# Mutating a minibinder against a Salmonella MafI family immunity protein

The target was a MafI family immunity protein from Salmonella, possibly a single domain of it.

Target sequence: MDAHILEACTEEVKHILFEEYHFKSIEELWERSLDEEFLAELYQQFKFITEKYGVNGDELDSILDTL

Starting minibinder: SNEEFKELAKEALELYEKVMAQAPEVHQRLRKLLKGFYETVREAMRTGSPRVAQRVFELYDMLSRILETILEEGGGSPLASRLRREMAEVIAAQ

The two are predicted to dock like this:
Amino acid sequence: MDAHILEACTEEVKHILFEEYHFKSIEELWERSLDEEFLAELYQQFKFITEKYGVNGDELDSILDTL
Amino acid sequence: SNEEFKELAKEALELYEKVMAQAPEVHQRLRKLLKGFYETVREAMRTGSPRVAQRVFELYDMLSRILETILEEGGGSPLASRLRREMAEVIAAQ
């Protein structure tokens, strides 16, 4: 994966999680994702990002692990 | 019940946040343990398995002891380090 694409995707994921949803940490996201309704909403956001940048689920998981 | 699992997950997060306020340097050492715990909670909620439910309670007990030890003794605690390794072994055995 292109380093510029990875960086841009990571910044958009961070923006959604920490600026739009106002999570304090990735661990808070893990707790919130136990709610099925929230998880479905989040999946749509991540699907949009993964399609925009051409990243797959494993690459998205790797991005989330850096946060 | 699923409500009990959600309550334990919330309590674990609250305790973790207290640790991060006092000893943020342990973040990387705790990250996989917390992730493993939440994955187990999700499986218990999805399947309704009594065996997985027992695992949730076991992991919560281990995790809460680790976090409380760090709050009492600090991030460099040898006891917390041993407890972290024990919990990692339980998670890996799944």
């Amino acid at each position: 994966m292109d380093a510029h694409i990875l960086e841009a995707c990571t910044e958009e994921v961070k923006h959604i999680l920490f600026e739009e949803y106002h999570f304090k940490s990735i661990e808070e996201l893990w707790e919130r994702s136990l709610d099925e309704e929230f998880l479905a909403e989040l999946y749509q956001q991540f699907k949009f990002i993964t399609e925009k940048y051409g990243v797959n689920g494993d690459e998205l998981d790797s991005i989330l692990d850096t946060l | 019940s699923n409500e009990e699992f959600k309550e334990l997950a919330k309590e674990a997060l609250e305790l973790y946040e207290k640790v991060m306020a006092q000893a943020p340097e342990v973040h990387q050492r705790l990250r996989k343990l917390l992730k493993g715990f939440y994955e187990t909670v999700r499986e218990a909620m999805r399947t309704g398995s009594p065996r997985v439910a027992q695992r949730v309670f076991e992991l919560y007990d281990m995790l809460s002891r680790i976090l409380e030890t760090i709050l009492e003794e600090g991030g460099g605690s040898p006891l917390a380090s041993r407890l972290r390794r024990e919990m990692a072994e339980v998670i890996a055995a799944q």

All structures and binding changes described here were predicted by computer, and none was measured in the lab.

Step 1. The mutation was Lys35Arg, in the binder's second helix, where the lysine lay against target Trp30 and formed a salt bridge with target Asp65. With this change, predicted affinity was preserved. Arginine kept both interactions, probably because it also offers a long stem with a positive tip. The starting design remained the template, the best design so far and the base for the next step.

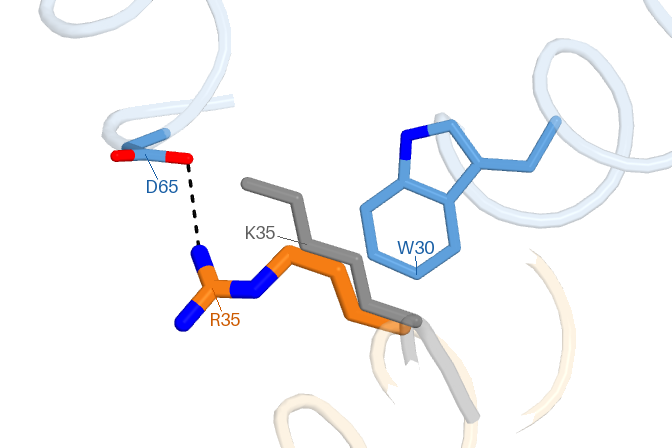
Lys35Arg beside target Trp30 and Asp65, with the old side chain in gray, the new one in orange and target residues in blue. Throughout, dashed lines are the polar contacts of just the one model drawn; the description keeps to bonds found in a majority of the models.

Step 2. Lys10Arg changed a first-helix residue that only grazed target Glu31. The variant's computed affinity for the target was maintained. Arginine stayed just as peripheral, so exchanging one positive group for another seemed to matter little. The template kept Lys10.

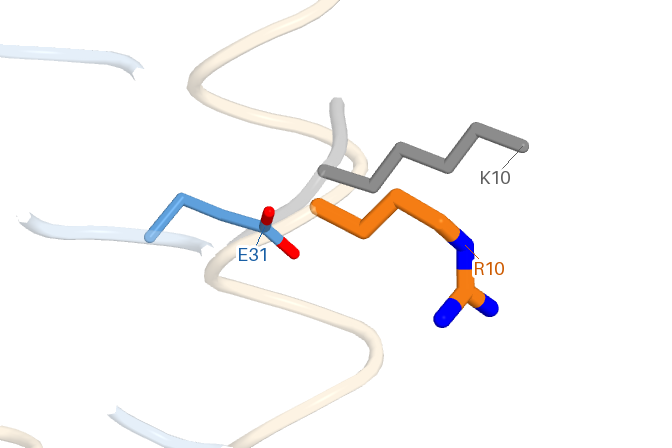
Lys10Arg with target Glu31.

Step 3. Leu13Phe replaced a first-helix leucine that rested on target Glu27, Glu28 and Glu31. The swap made for a stronger predicted binder. Phenylalanine met the same glutamates, and its broad ring may have covered their nonpolar stems better. Elsewhere, binder His27 gained a hydrogen bond to target Glu27, binder Arg42 settled against target Leu34, and binder Glu17 no longer sat near the like charge of target Glu28. This variant became the template.

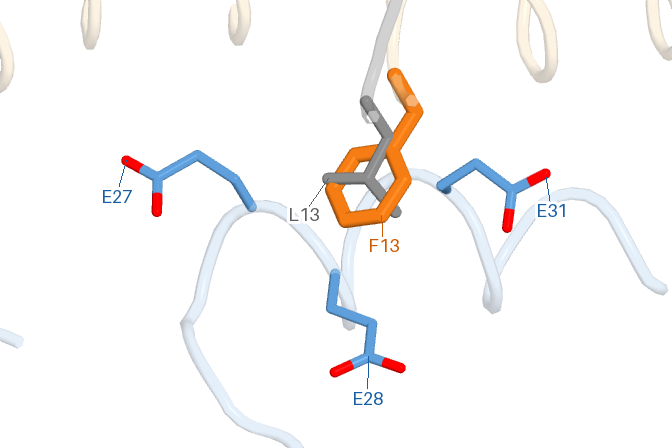
Leu13Phe with target Glu27, Glu28 and Glu31.

Step 4. Lys35Gly+Val41Ile+Met45Arg altered the second helix. Lys35 had engaged target Trp30 and Asp65, while Val41 leaned on target Leu34 and Met45 brushed it. The binder was now predicted to bind far less readily, and no reliable bound arrangement emerged. Glycine cannot make a salt bridge and tends to weaken helices, and the other mutations put bulk and charge near a hydrophobic residue. Any of these could have contributed, and all were discarded.

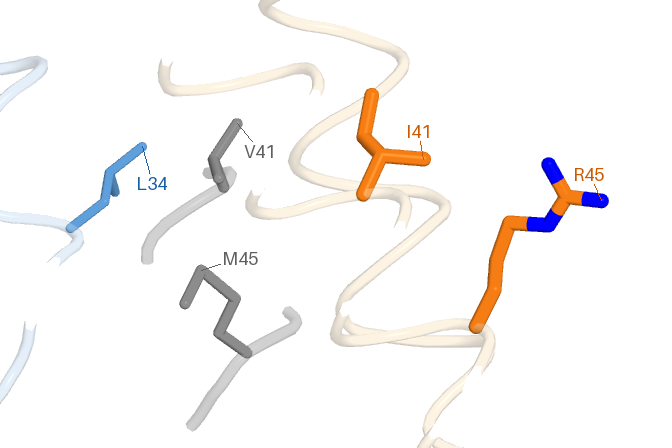
Met45Arg and Val41Ile near target Leu34, with the variant laid onto the template's pose.

Step 5. Ala9Asn enlarged a first-helix residue in light contact with target Glu31 and Leu34. Where it was made, modelled affinity fell. Asparagine pressed against target Leu34 and binder Arg31 gained a salt bridge to target Glu27, but binder Tyr38 lost its packing on target Glu31. A polar amide may have been a poor neighbour for leucine, or may have crowded the area. The template kept Ala9.

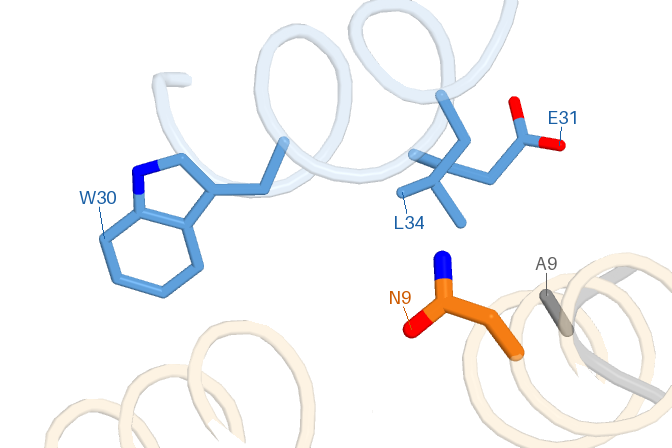
Ala9Asn with target Trp30, Glu31 and Leu34.

Step 6. Arg31Lys changed a second-helix arginine that lay against target Trp30 and Leu67 and hydrogen-bonded to the backbone of target Leu64 and Asp65. The variant's predicted affinity increased. Lysine ran along target Glu27 and Trp30 and hydrogen-bonded instead to the backbone of Leu67, the target's C-terminal residue. Its slim chain and compact charged tip probably fitted this space better. Lys31 joined the template.

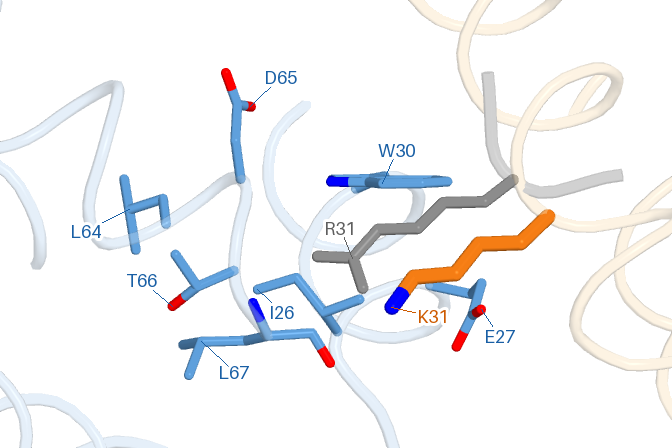
Arg31Lys among target residues including Glu27, Trp30, Leu64, Asp65 and Leu67.

Step 7. Ala9Leu+Tyr38Arg+Met45Pro spanned the first two helices. Tyr38 had sat against target Trp30, Glu31 and Leu34, whereas Ala9 skimmed the latter two and Met45 skimmed Leu34. Swapping these in left a much weaker predicted binder that could not be placed dependably on the target. Losing the aromatic ring, crowding position 9 and disrupting a helix with proline were all plausible causes, but could not be separated. The template was unchanged.

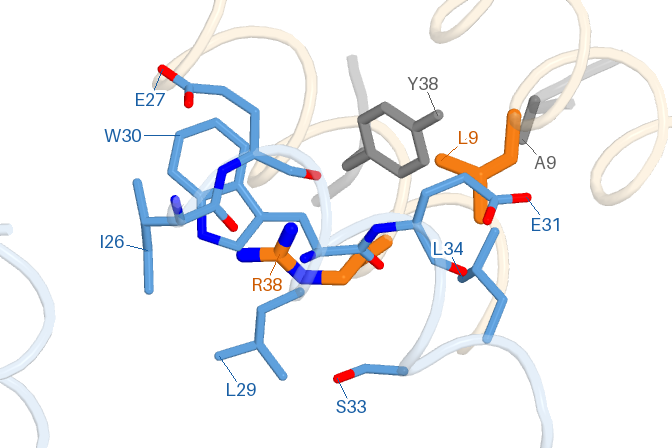
Tyr38Arg and Ala9Leu near target residues including Trp30, Glu31 and Leu34, with the variant laid onto the template's pose.

Step 8. Next came Ala9Val+Leu34Ile+Arg42Ile. The binder's own Leu34, in the second helix, had nestled against target Glu27 and Trp30. Ala9 lightly touched target Glu31 and Leu34, and Arg42 lightly touched target Ser33 and Leu34. This binder was expected to bind much less readily, and its position on the target was uncertain. Valine and isoleucine branch close to the backbone, which may have strained the helices or their fit. No single mutation could be blamed, and none was kept.

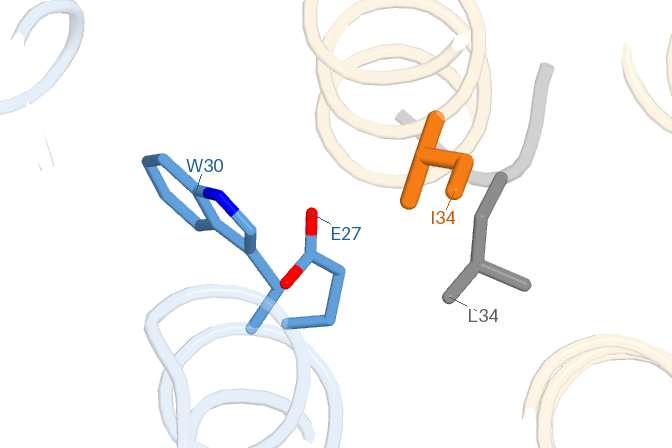
The binder's Leu34Ile with target Glu27 and Trp30.

Step 9. Leu79Arg lay in the fourth helix, where the leucine had no lasting contact with the target. With this mutation, predicted affinity slipped. Arginine had none either, so the contacts did not explain the result, although an effect on the binder's own fold was possible. The template kept Leu79.

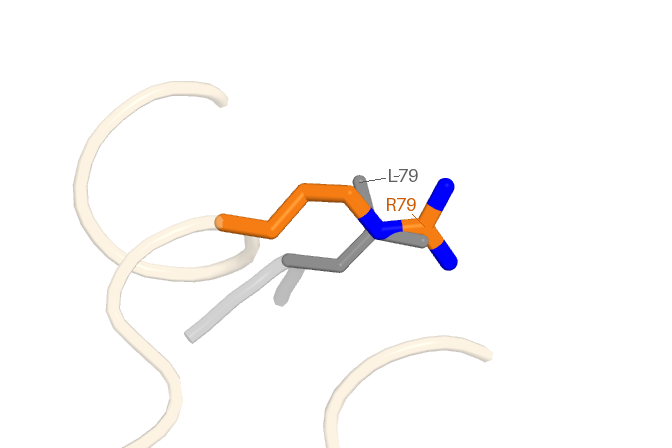
Leu79Arg, with no target residue close enough to be drawn.

Step 10. Tyr38Phe removed the hydroxyl from the second-helix ring that lay against target Trp30, Glu31 and Leu34. The variant's modelled affinity held steady. Phenylalanine kept the same partners, suggesting that the ring did the work and the hydroxyl added little. Tyr38 stayed in the template.

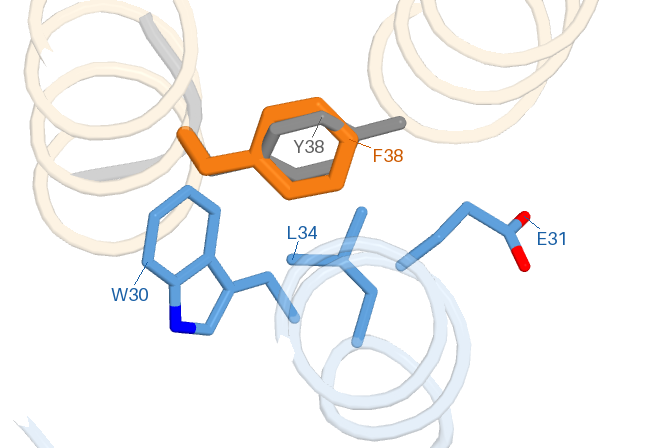
Tyr38Phe with target Trp30, Glu31 and Leu34.

Step 11. Arg85Glu reversed the charge of a fourth-helix residue that did not engage the target. The exchange left an equally good binder in the prediction. Glutamate also stayed clear of the interface, presumably too distant for the target's acidic residues to repel it much. The template kept Arg85.

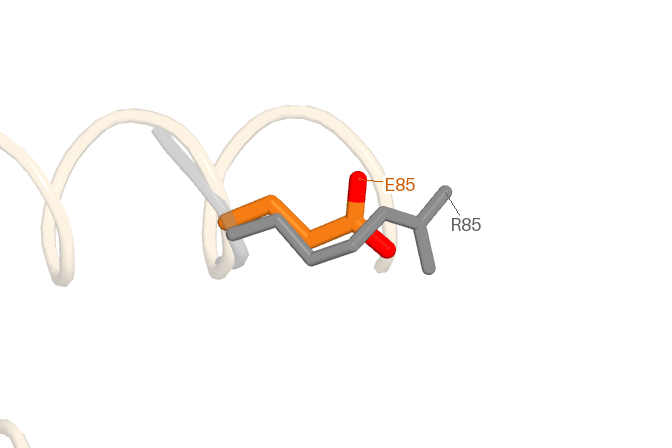
Arg85Glu, with no target residue near enough to show.

Step 12. Tyr16Asp replaced a first-helix tyrosine that both packed against target Glu27 and hydrogen-bonded to it. The binder was now predicted to bind far less readily. Aspartate lost both interactions and put a negative charge beside the glutamate, a likely source of repulsion. Binder Lys31 also came off target Trp30, and binder Tyr38 came off target Leu34. New packing of binder Met20 on target Ser25 and binder Met45 on target Leu34 did not appear to compensate. Tyr16 was retained.

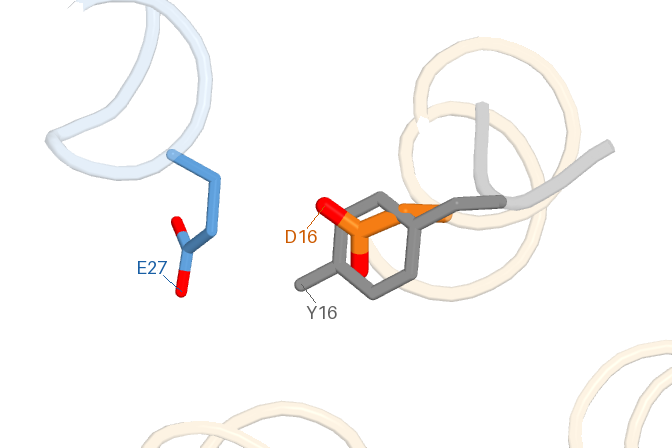
Tyr16Asp with target Glu27.

Step 13. Lys10Thr+Lys31Arg+Arg42Ala affected both contacting helices. Lys31 had engaged target Glu27, Trp30 and the Leu67 backbone, while Lys10 sat loosely by target Glu31 and Arg42 by target Ser33 and Leu34. Where these were combined, computed affinity dropped sharply, leaving no trustworthy model of the complex. Undoing step 6 probably contributed, but earlier designs had docked with Arg31. Removing positive charges near an acidic surface may therefore have added to the loss. The template stood.

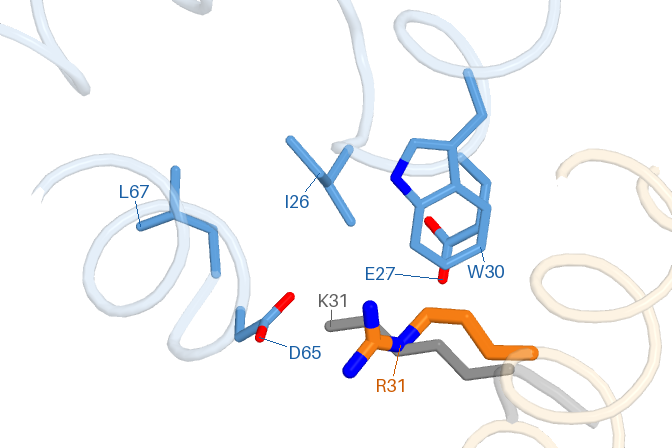
Lys31Arg near target Ile26, Glu27, Trp30, Asp65 and Leu67, with the variant laid onto the template's pose.

Step 14. Lys31His changed only the lysine that lay along target Glu27 and Trp30 and reached the Leu67 backbone. The variant's predicted affinity decreased. Histidine still touched Trp30 and formed a hydrogen bond to Glu27, but lost the link to Leu67. Together with the arginine result, this suggested that the site preferred lysine's combination of reach, slimness and charge. The template kept Lys31.

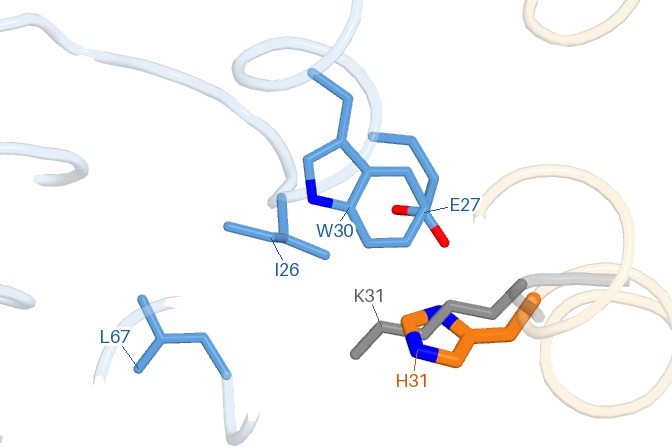
Lys31His with target Ile26, Glu27, Trp30 and Leu67.

Step 15. Ala9Gly+Glu17Gln+Val41Ala shrank two side chains and removed a negative charge. Ala9 had grazed target Glu31 and Leu34, Glu17 had grazed target Lys24, and Val41 had rested on target Leu34. Swapping these in gave a stronger predicted binder. Gly9 and Ala41 kept the same neighbours, while Gln17 had no persistent partner. Binder Asn2 gained a hydrogen bond to target Glu36, and binder Met45 packed against target Leu34 and Glu36. Smaller residues may have let the helices settle closer, and less negative charge may have suited the acidic target. The mutations entered the template together, with their separate contributions unknown.

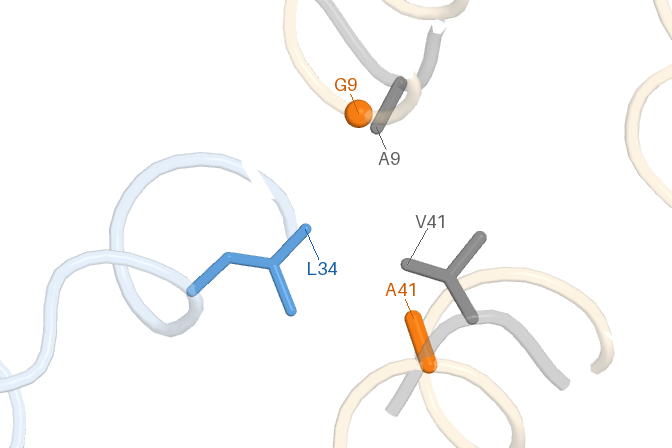
Ala9Gly and Val41Ala with target Leu34.

Step 16. The combination was Phe13Leu+Met45Ile+Leu79Arg. Phe13 had covered target Glu27, Glu28 and Glu31, Met45 had lain against target Leu34 and Glu36, and Leu79 was away from the interface. The binder was predicted to bind about as before. Leu13 and Ile45 kept their predecessors' partners and Arg79 found none, though binder Asn2 lost its bond to target Glu36 and binder Lys31 came off target Glu27. Since steps 3 and 9 had favored Phe13 and Leu79, opposing effects may have cancelled. The template was unchanged.

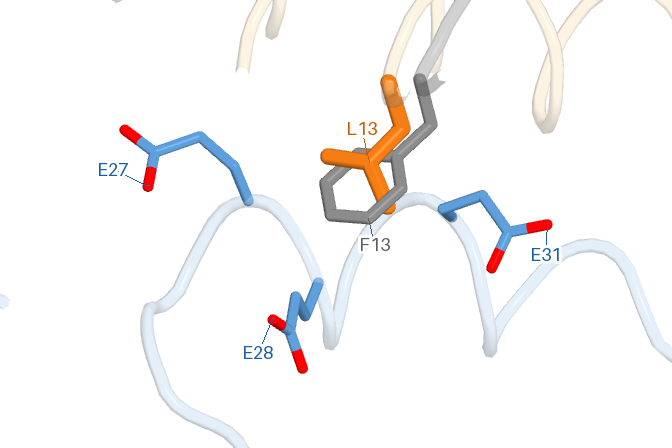
Phe13Leu with target Glu27, Glu28 and Glu31.

Step 17. Phe13Leu was made alone, replacing the ring that lay across target Glu27, Glu28 and Glu31. With this mutation, modelled affinity declined. Leucine touched the same glutamates, and binder Gln17 gained a hydrogen bond to target Glu28. However, binder His27 lost its bond to target Glu27, Ala41 came off target Leu34, and Met45 came off target Glu36. As in step 3, the ring seemed to support contacts beyond its own. Met45Ile might have offset its loss in step 16, but was never tested alone. Phe13 stayed.

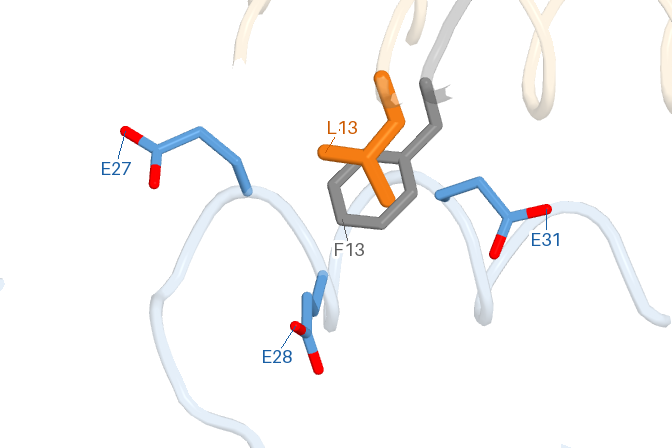
Phe13Leu as a single mutation, with target Glu27, Glu28 and Glu31.

Step 18. Phe5Trp enlarged a first-helix ring that only brushed target Leu34. The variant's predicted affinity was maintained. Tryptophan remained at the margin, which probably left its extra surface unused. Binder Lys6 gained a salt bridge to target Asp35 and binder Arg42 a hydrogen bond to target Ser33, without a clear benefit. The template kept Phe5.

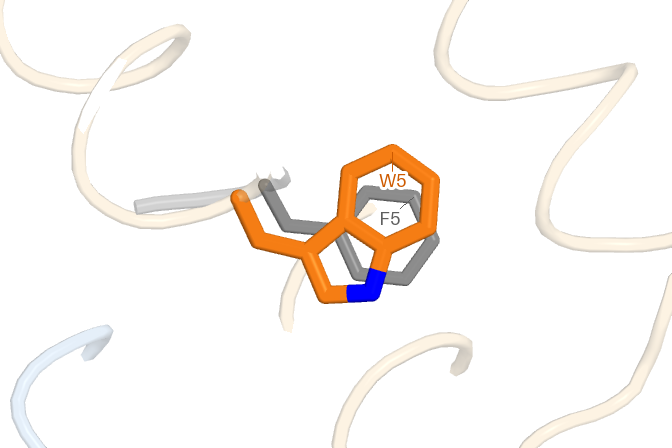
Phe5Trp, with no target residue close enough to be drawn.

The best design was the template from step 15, carrying Ala9Gly+Leu13Phe+Glu17Gln+Arg31Lys+Val41Ala. It was predicted to bind far better than the starting design, and its interface was modelled with confidence.

Final minibinder: SNEEFKELGKEAFELYQKVMAQAPEVHQRLKKLLKGFYETAREAMRTGSPRVAQRVFELYDMLSRILETILEEGGGSPLASRLRREMAEVIAAQ

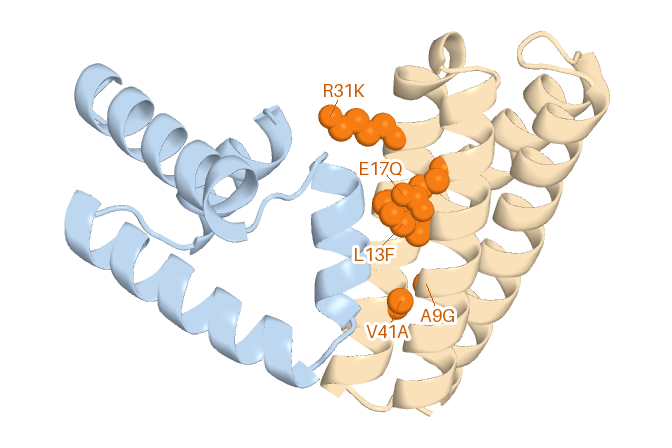
The whole final complex, with the target in pale blue, the binder in pale orange and the side chains that differ from the start as orange spheres.

For this target, the predictions favored a binder whose first two helices covered the acidic patch of target Glu27, Glu28 and Glu31 along with the hydrophobic target Trp30 and Leu34. On the binder, that meant aromatic rings: phenylalanine at 13 across the glutamates, tyrosine at 16 bonding to target Glu27, and tyrosine or phenylalanine at 38. Position 31 did best with lysine reaching the target's C-terminal backbone, while 35 accepted lysine or arginine between target Trp30 and Asp65. Binder His27 added a hydrogen bond to target Glu27, and binder Leu34 packed against target Glu27 and Trp30.

Around target Leu34, the predictions favored small residues at binder positions 9 and 41, though only as a package with neutral Gln17. In that design, binder Lys6 and Met45 also lay against target Leu34, Asn2 and Met45 reached target Glu36, and Arg42 rested on target Leu39.

The clearest thing to avoid was aspartate at binder position 16, next to target Glu27. As single changes, asparagine at 9, leucine at 13, arginine or histidine at 31 and arginine at the remote position 79 were also disfavored. Combinations that put glycine at 35, proline at 45 or several branched residues into the contacting helices, or that stripped positive charge from 10 and 42, fared very poorly in the predictions, although none isolated a cause.